Designing a minibinder against a pyridoxamine 5'-phosphate oxidase N-terminal domain-containing protein from leotiomyceta

Target sequence: MPHFYTAFPPHLQQWALEQPIFFTASAPLTGAHVNVSPKGRPSSTLAIFDDRHAGYLDLTGSGAETIAHIYDNGRVTVMFCSFESKPRILRLFCHGRVVEADQPGFEDTLARMGKANITGARAVVLLDIWKVS

Starting binder: GNAPLLKMFESLGMTEEDIEWMLRQVKREYERHKDDDPDTIVKMEQESSNGLTTMYVELDQEGMAYFIEQLEEVLEELRNQ

Folding the sequences together gives this model.
Amino acid sequence: MPHFYTAFPPHLQQWALEQPIFFTASAPLTGAHVNVSPKGRPSSTLAIFDDRHAGYLDLTGSGAETIAHIYDNGRVTVMFCSFESKPRILRLFCHGRVVEADQPGFEDTLARMGKANITGARAVVLLDIWKVS
Amino acid sequence: GNAPLLKMFESLGMTEEDIEWMLRQVKREYERHKDDDPDTIVKMEQESSNGLTTMYVELDQEGMAYFIEQLEEVLEELRNQ
């Protein structure tokens, strides 16, 4: 049976940031469609603020479908995979919020993430983590 | 092989052909962008052959190299079943 937590423990936070890629998943409220997005490099695009709050950058705008799903219903899941000698899958079940580059608070959000020097970010997806498994 | 990632792709309805096509596209983009700034994000899009899953890929050079390696391990796992 998979373990789950109500918060994102520090040892898993560190492990997640060490992975080369991560995945985001979202879907519309109704219908069969699912979007899955492999994204590079959590250490450069993802920030973990505490055991329940994180954010990631949408650098190219190709996450428009994910962002539309977040506007529709707020559901987003983040997944990390490791294929070392002890394989691990970790999922963060989240409520997402979007700060787009032309909205108030965008620069402050990048600074909070430690990403103030990143150019080309189109949006930040902020994550309220309610389950980790 | 990479059984956990294979299981994820199977749960999303992706066929061997879908995974092979994705591998070819990521390899093509990796080679096309090999001389770019290694932090440049390359985007790619694929829809599964059944039309139910879309993948939007946003990876830098390291991410593309890693994803290629993982896709190759997924295909190896699938072919050894």

All structures here were predicted by computation, and each outcome comes from scoring the modelled interface rather than from measurement.

The first mutant was Y56N, in the binder's second strand, where the tyrosine lay against the target's N35 and E65 and hydrogen-bonded to E65. It scored above the starting design and became the incumbent. Asparagine kept the E65 bond and the backbone pairing with target V36, and added hydrogen bonds to target N35 and, through its backbone, S37. A compact amide probably suits this polar patch better than a ring.

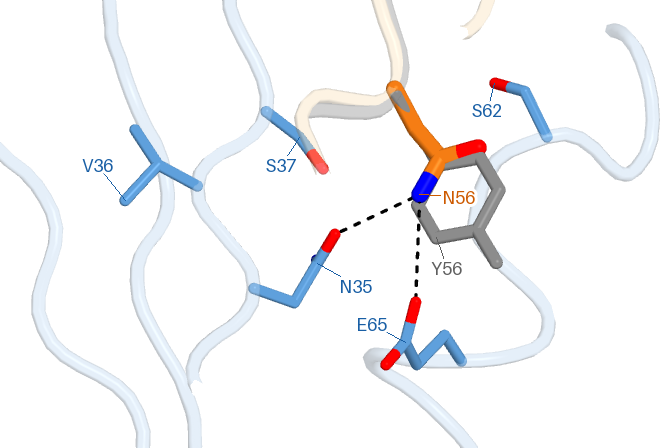
Y56N near target N35, S37 and E65, with the old side chain gray, the new one orange and target residues blue. Here and below, any dashes link polar atoms that lie close in one sampled model; a bond that most other predictions lack is treated as absent in the text.

E73T replaced a glutamate in the binder's third helix that had no consistent contact with the target. The score was essentially unchanged, and the incumbent stayed. Threonine made no lasting contact either.

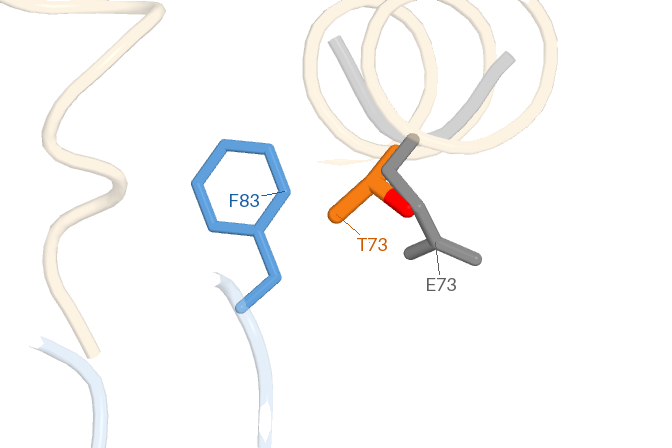
E73T with target F83.

R24E reversed a charge in the binder's second helix, away from the target. Predicted binding held level, and the mutation was left behind. The glutamate was likewise out of contact.

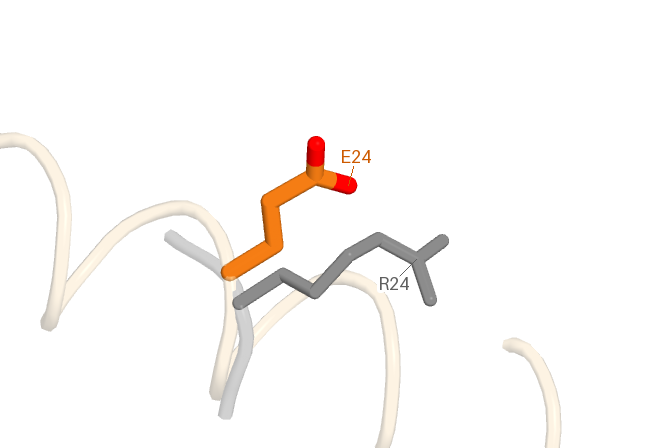
R24E, with no target residue near enough to draw.

L5Y/N56F changed a first-helix leucine that grazed target F23, along with the asparagine bonded to target N35, S37 and E65. The pair was predicted to weaken binding and was dropped. Y5 packed against the target's I21, F23 and C81, while F56 rested on N35 and E65 without hydrogen-bonding to them. Losing those bonds is a plausible cause, but the tyrosine's share cannot be separated.

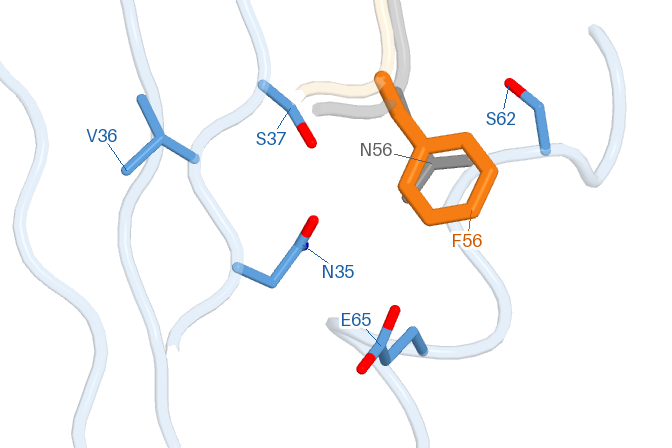
N56F near target N35, S37 and E65.

L52D altered the loop leading into the second strand, where leucine held target H33 and V34 through backbone hydrogen bonds. This mutant scored above the incumbent and replaced it. Aspartate made the same bonds, while binder E58 traded its salt bridge with target K39 for contact with target L59. Aspartate may suit a loop whose side chain has nothing to pack against, though the contacts give no clear explanation.

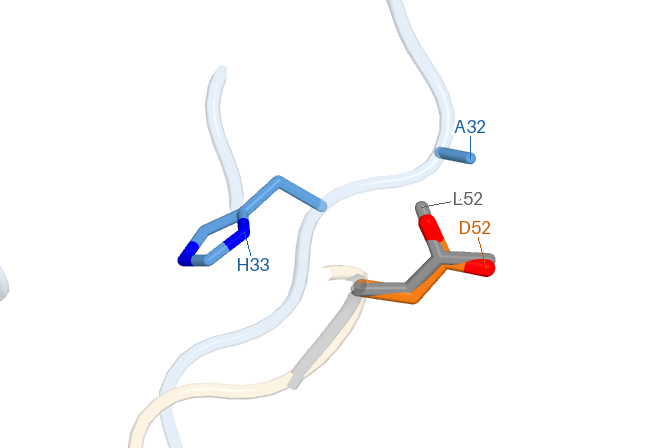
L52D beside target A32 and H33.

E62I removed a third-helix glutamate that formed a salt bridge with target R41. It was expected to reduce affinity and was not kept. Isoleucine only brushed the target's P20 and R41, so the likely cost was giving up a charge pair for very little packing.

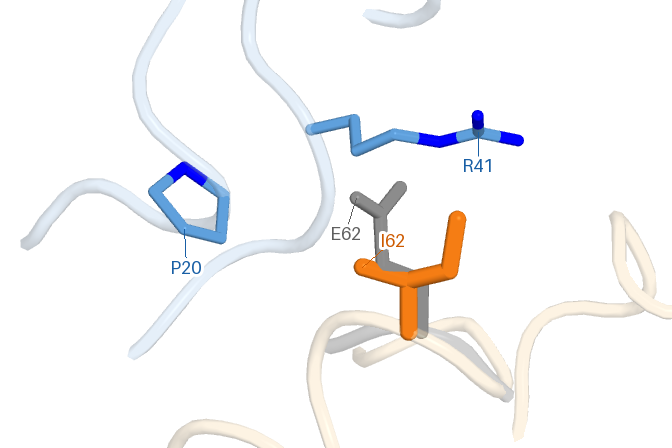
E62I near target P20 and R41.

In T54K/D60Q, the strand threonine had hydrogen-bonded to target H33 and the loop aspartate had formed a salt bridge with target R41. The double mutant scored below the incumbent and was set aside. K54 kept the backbone pairing and gained a salt bridge to target E65 but lost the H33 bond, and Q60 merely leaned on target G40 and R41. Either loss could have outweighed the new charge pair.

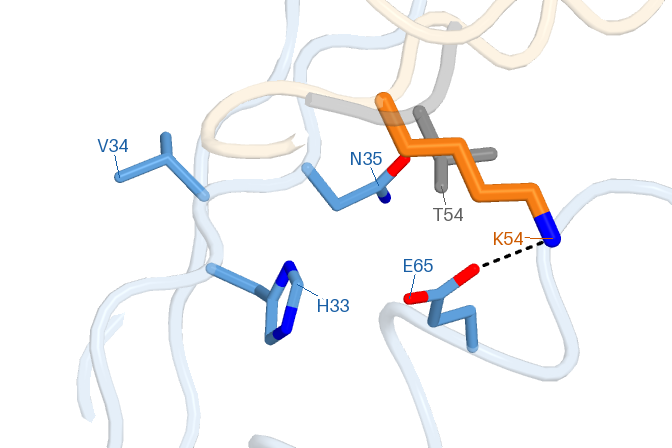
T54K among target H33, V34, N35 and E65.

M8V shortened a first-helix methionine that packed against target F23 and M79. Binding was predicted to weaken, so methionine stayed. Valine still reached M79 but no longer F23. It was probably too short for this hydrophobic patch, and its branched shape is also less comfortable in a helix.

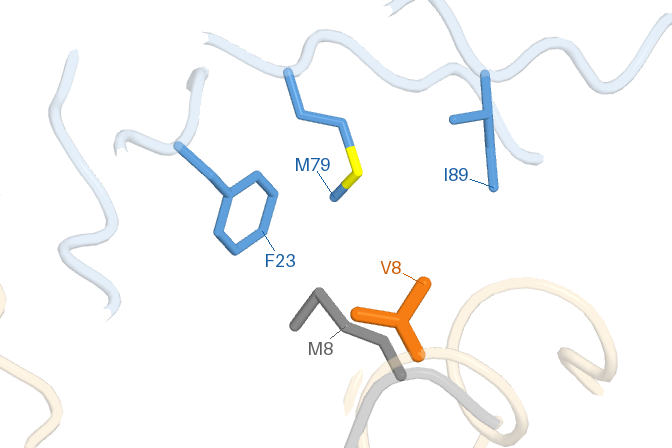
M8V with target F23, M79 and I89.

P38R replaced a binder loop proline that had no regular partner on the target. The score barely moved, and the incumbent stood. Despite its length, arginine found no partner either.

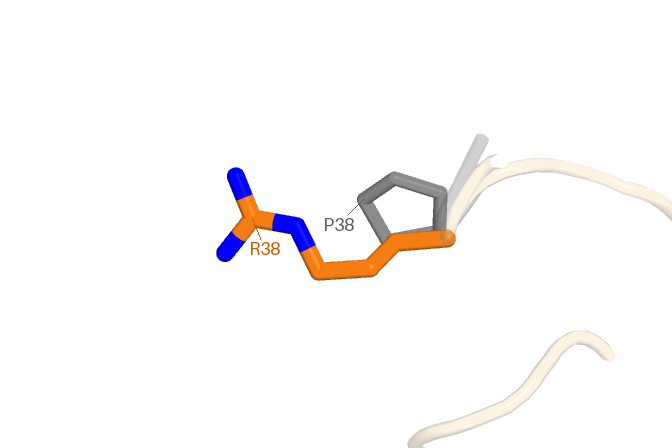
P38R, with no target residue within drawing range.

K43T changed a lysine in the binder's first strand that lay against target T60 and S62. It scored about level with the incumbent and was not adopted. Threonine touched the same residues, suggesting that the positive charge added little.

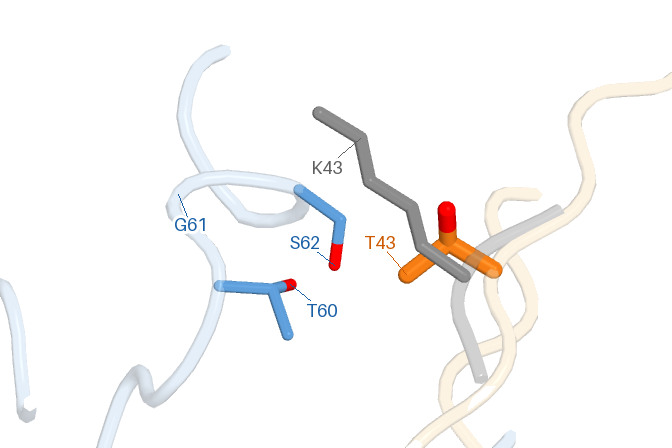
K43T beside target T60, G61 and S62.

K43A cut that same lysine, resting on target T60 and S62, back to a methyl group. This was expected to enhance affinity, and it became the incumbent. Alanine touched only T60. Elsewhere, binder G51 gained a backbone hydrogen bond to target H33 and binder L59 packed on target P38, although some other contacts were lost. Since threonine had not helped, a very small side chain may be what lets this region settle.

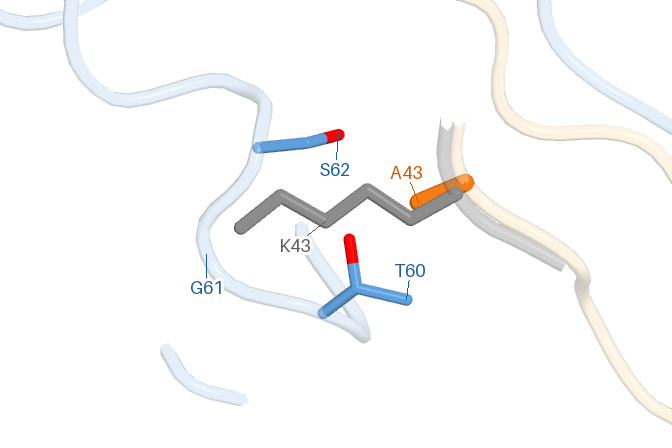
K43A beside target T60, G61 and S62.

V57F/G63S changed a second-strand valine that packed on target P38 and a third-helix glycine that just skimmed target P20 and I21. Together they were predicted to strengthen binding, and both were carried forward. F57 still rested on P38, S63 hydrogen-bonded to the P20 backbone, and binder E58 regained bonds to the backbone of target L59 and T60 while losing its K39 salt bridge. A larger surface against the proline or the added hydrogen bonds could account for the gain, but neither mutation was tested alone.

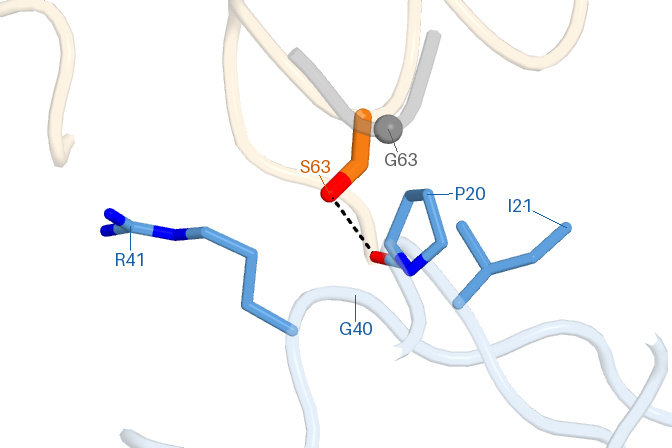
G63S near target P20, I21, G40 and R41.

E58T/S63V replaced the strand glutamate, which hydrogen-bonded to the target's L59, T60 and S62, and the serine bonded to the target's P20 backbone. The mutant scored below the incumbent and was discarded. T58 kept only the backbone pairing with target P38 and G40. V63 packed against target I21, G40 and R41 without a hydrogen bond, and binder D39 lost its salt bridge to R41. These polar losses probably outweighed the added packing and any relief from removing a negative charge near target D58, though the mutations' effects cannot be told apart.

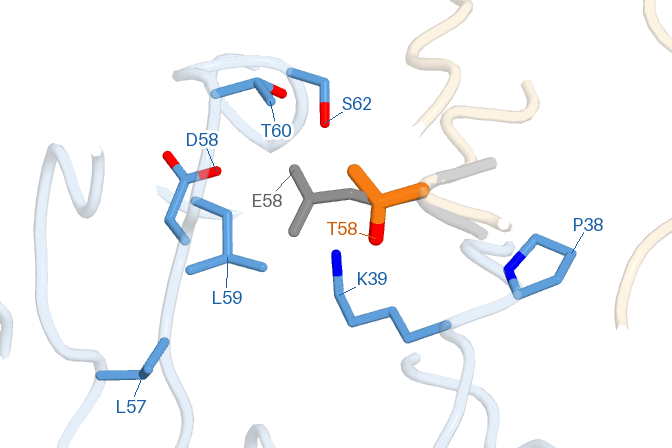
E58T with target P38, K39, D58, L59, T60 and S62.

T53V/F67Y combined a strand position in glancing contact with target H33 and V34 and a third-helix ring packed against target I21, F23 and P38. Predicted affinity was about the same, and neither mutation was retained. Both new residues kept their predecessors' contacts. The bond from binder S63 to target P20 disappeared without an evident net cost, which cautions against giving it too much weight.

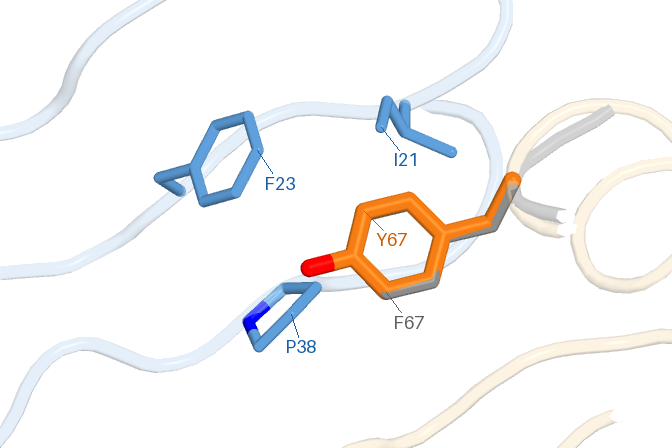
F67Y against target I21, F23 and P38.

E10Q neutralized a first-helix glutamate that did not engage the target. It made no appreciable difference to the score, so the incumbent remained. Glutamine also stayed clear of the interface.

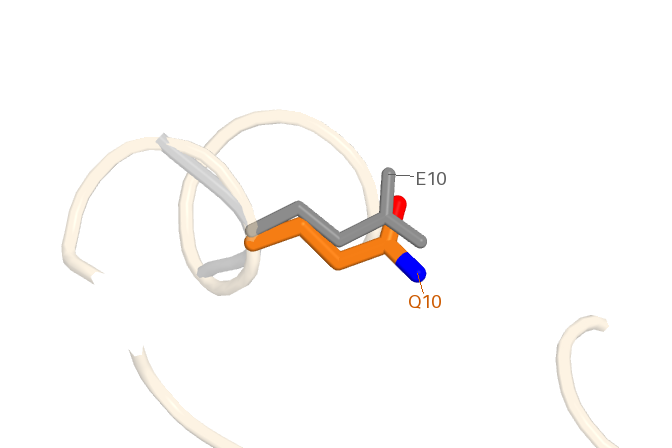
E10Q, with no target residue close enough to show.

S63N enlarged the serine that hydrogen-bonded to the target's P20 backbone. The mutation was predicted to weaken binding and was rejected. Asparagine kept that bond and added packing on target I21 and G40, but binder D39 lost its salt bridge to target R41 and binder F67 lost touch with target P38. The same salt bridge had broken in the mutant carrying V63, suggesting that side chains larger than serine crowd this spot.

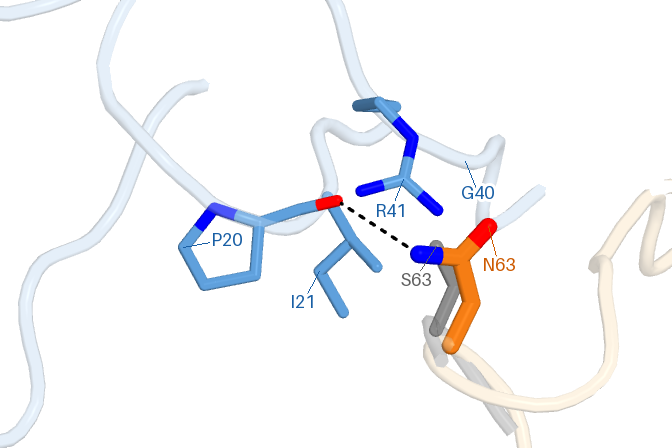
S63N near target P20, I21, G40 and R41.

N2V changed an asparagine near the binder's N-terminus that lay on target F83. The mutant scored on a par with the incumbent and was passed over. Valine sat on the same ring, and binder G1 gained backbone bonds to target F83 and E84 while binder P4 shifted from F83 to target I89. The terminus seems able to rearrange with little net effect.

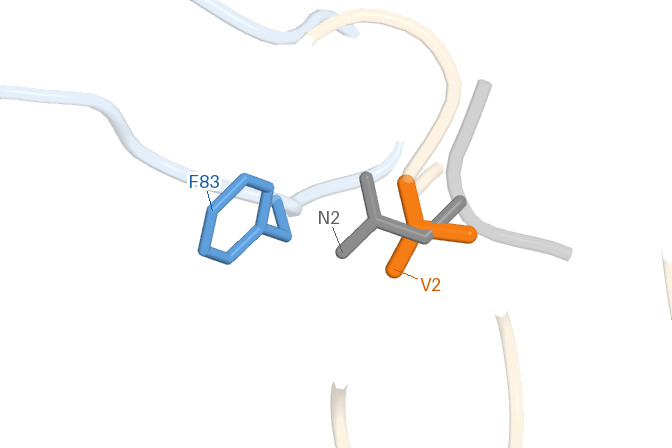
N2V against target F83.

M64L exchanged a third-helix methionine that had no persistent target contact. Predicted binding was unaffected, and the incumbent was kept. Leucine, similarly hydrophobic, made no such contact either.

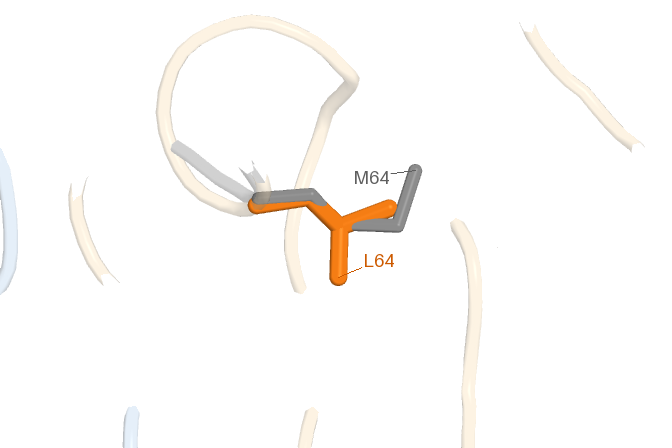
M64L, with no target residue near enough to appear.

T53V, now on its own, replaced the strand threonine that lightly touched target H33 and V34. The score again stayed level, and threonine was retained. Valine made the same faint contacts, so the hydroxyl appears dispensable, and F67Y in the earlier pair was probably close to neutral too.

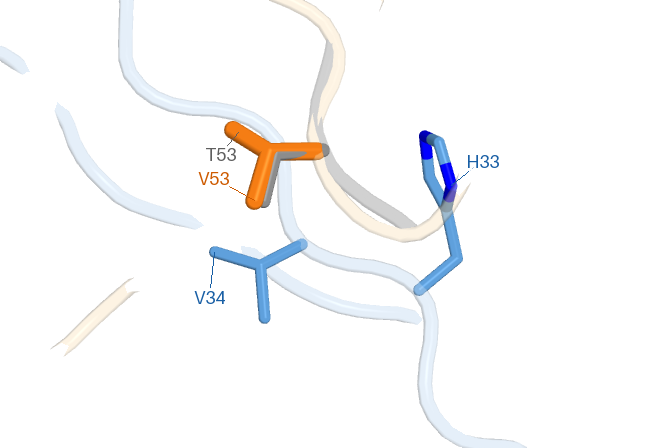
T53V beside target H33 and V34.

The best design overall carried K43A/L52D/Y56N/V57F/G63S. It scored far above the starting binder, and its interface was predicted with confidence.

Final binder: GNAPLLKMFESLGMTEEDIEWMLRQVKREYERHKDDDPDTIVAMEQESSNGDTTMNFELDQESMAYFIEQLEEVLEELRNQ

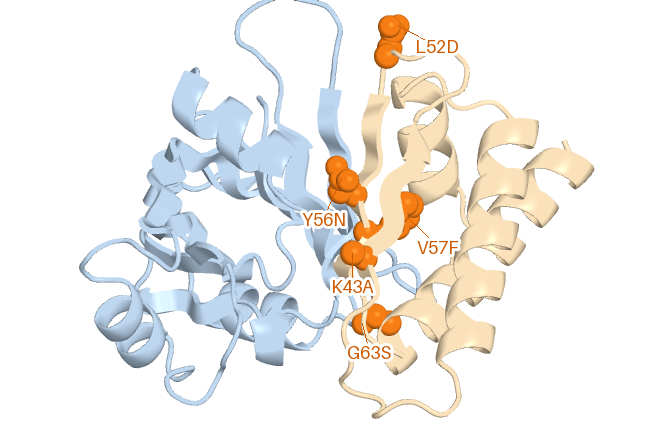
The final complex, with the target pale blue, the binder pale orange and the side chains that differ from the start as orange spheres.

The predictions favor a binder that pairs its backbone with the target strand running from V34 to G40, here through binder positions 52, 54 and 58. Along that stretch they favor polar side chains: aspartate at 52, threonine at 54 for target H33, asparagine at 56 for target N35, and glutamate at 58 for the target's L59 to S62 loop. The preferences at 54 and 58 rest on double mutants. Target R41 is best met by acidic residues, supplied by binder D39, D60 and E62, with the most direct evidence at 62.

Nonpolar packing completes the modelled interface. Binder M8 needs enough length to reach target F23, M55, F57 and L59 cover target P38, and the rings of Y66 and F67 lie across target P20, I21, F23 and F83. Small residues are preferred at the close approaches, alanine at binder 43 and serine at 63, although serine arrived together with F57.

The predictions argue against trading hydrogen bonds or the R41 salt bridges for hydrophobic contact, shortening binder residue 8, or enlarging residue 63 beyond serine. The substitutions tried away from the interface, and at the lightly engaged binder positions 2 and 53, offered no predicted gain.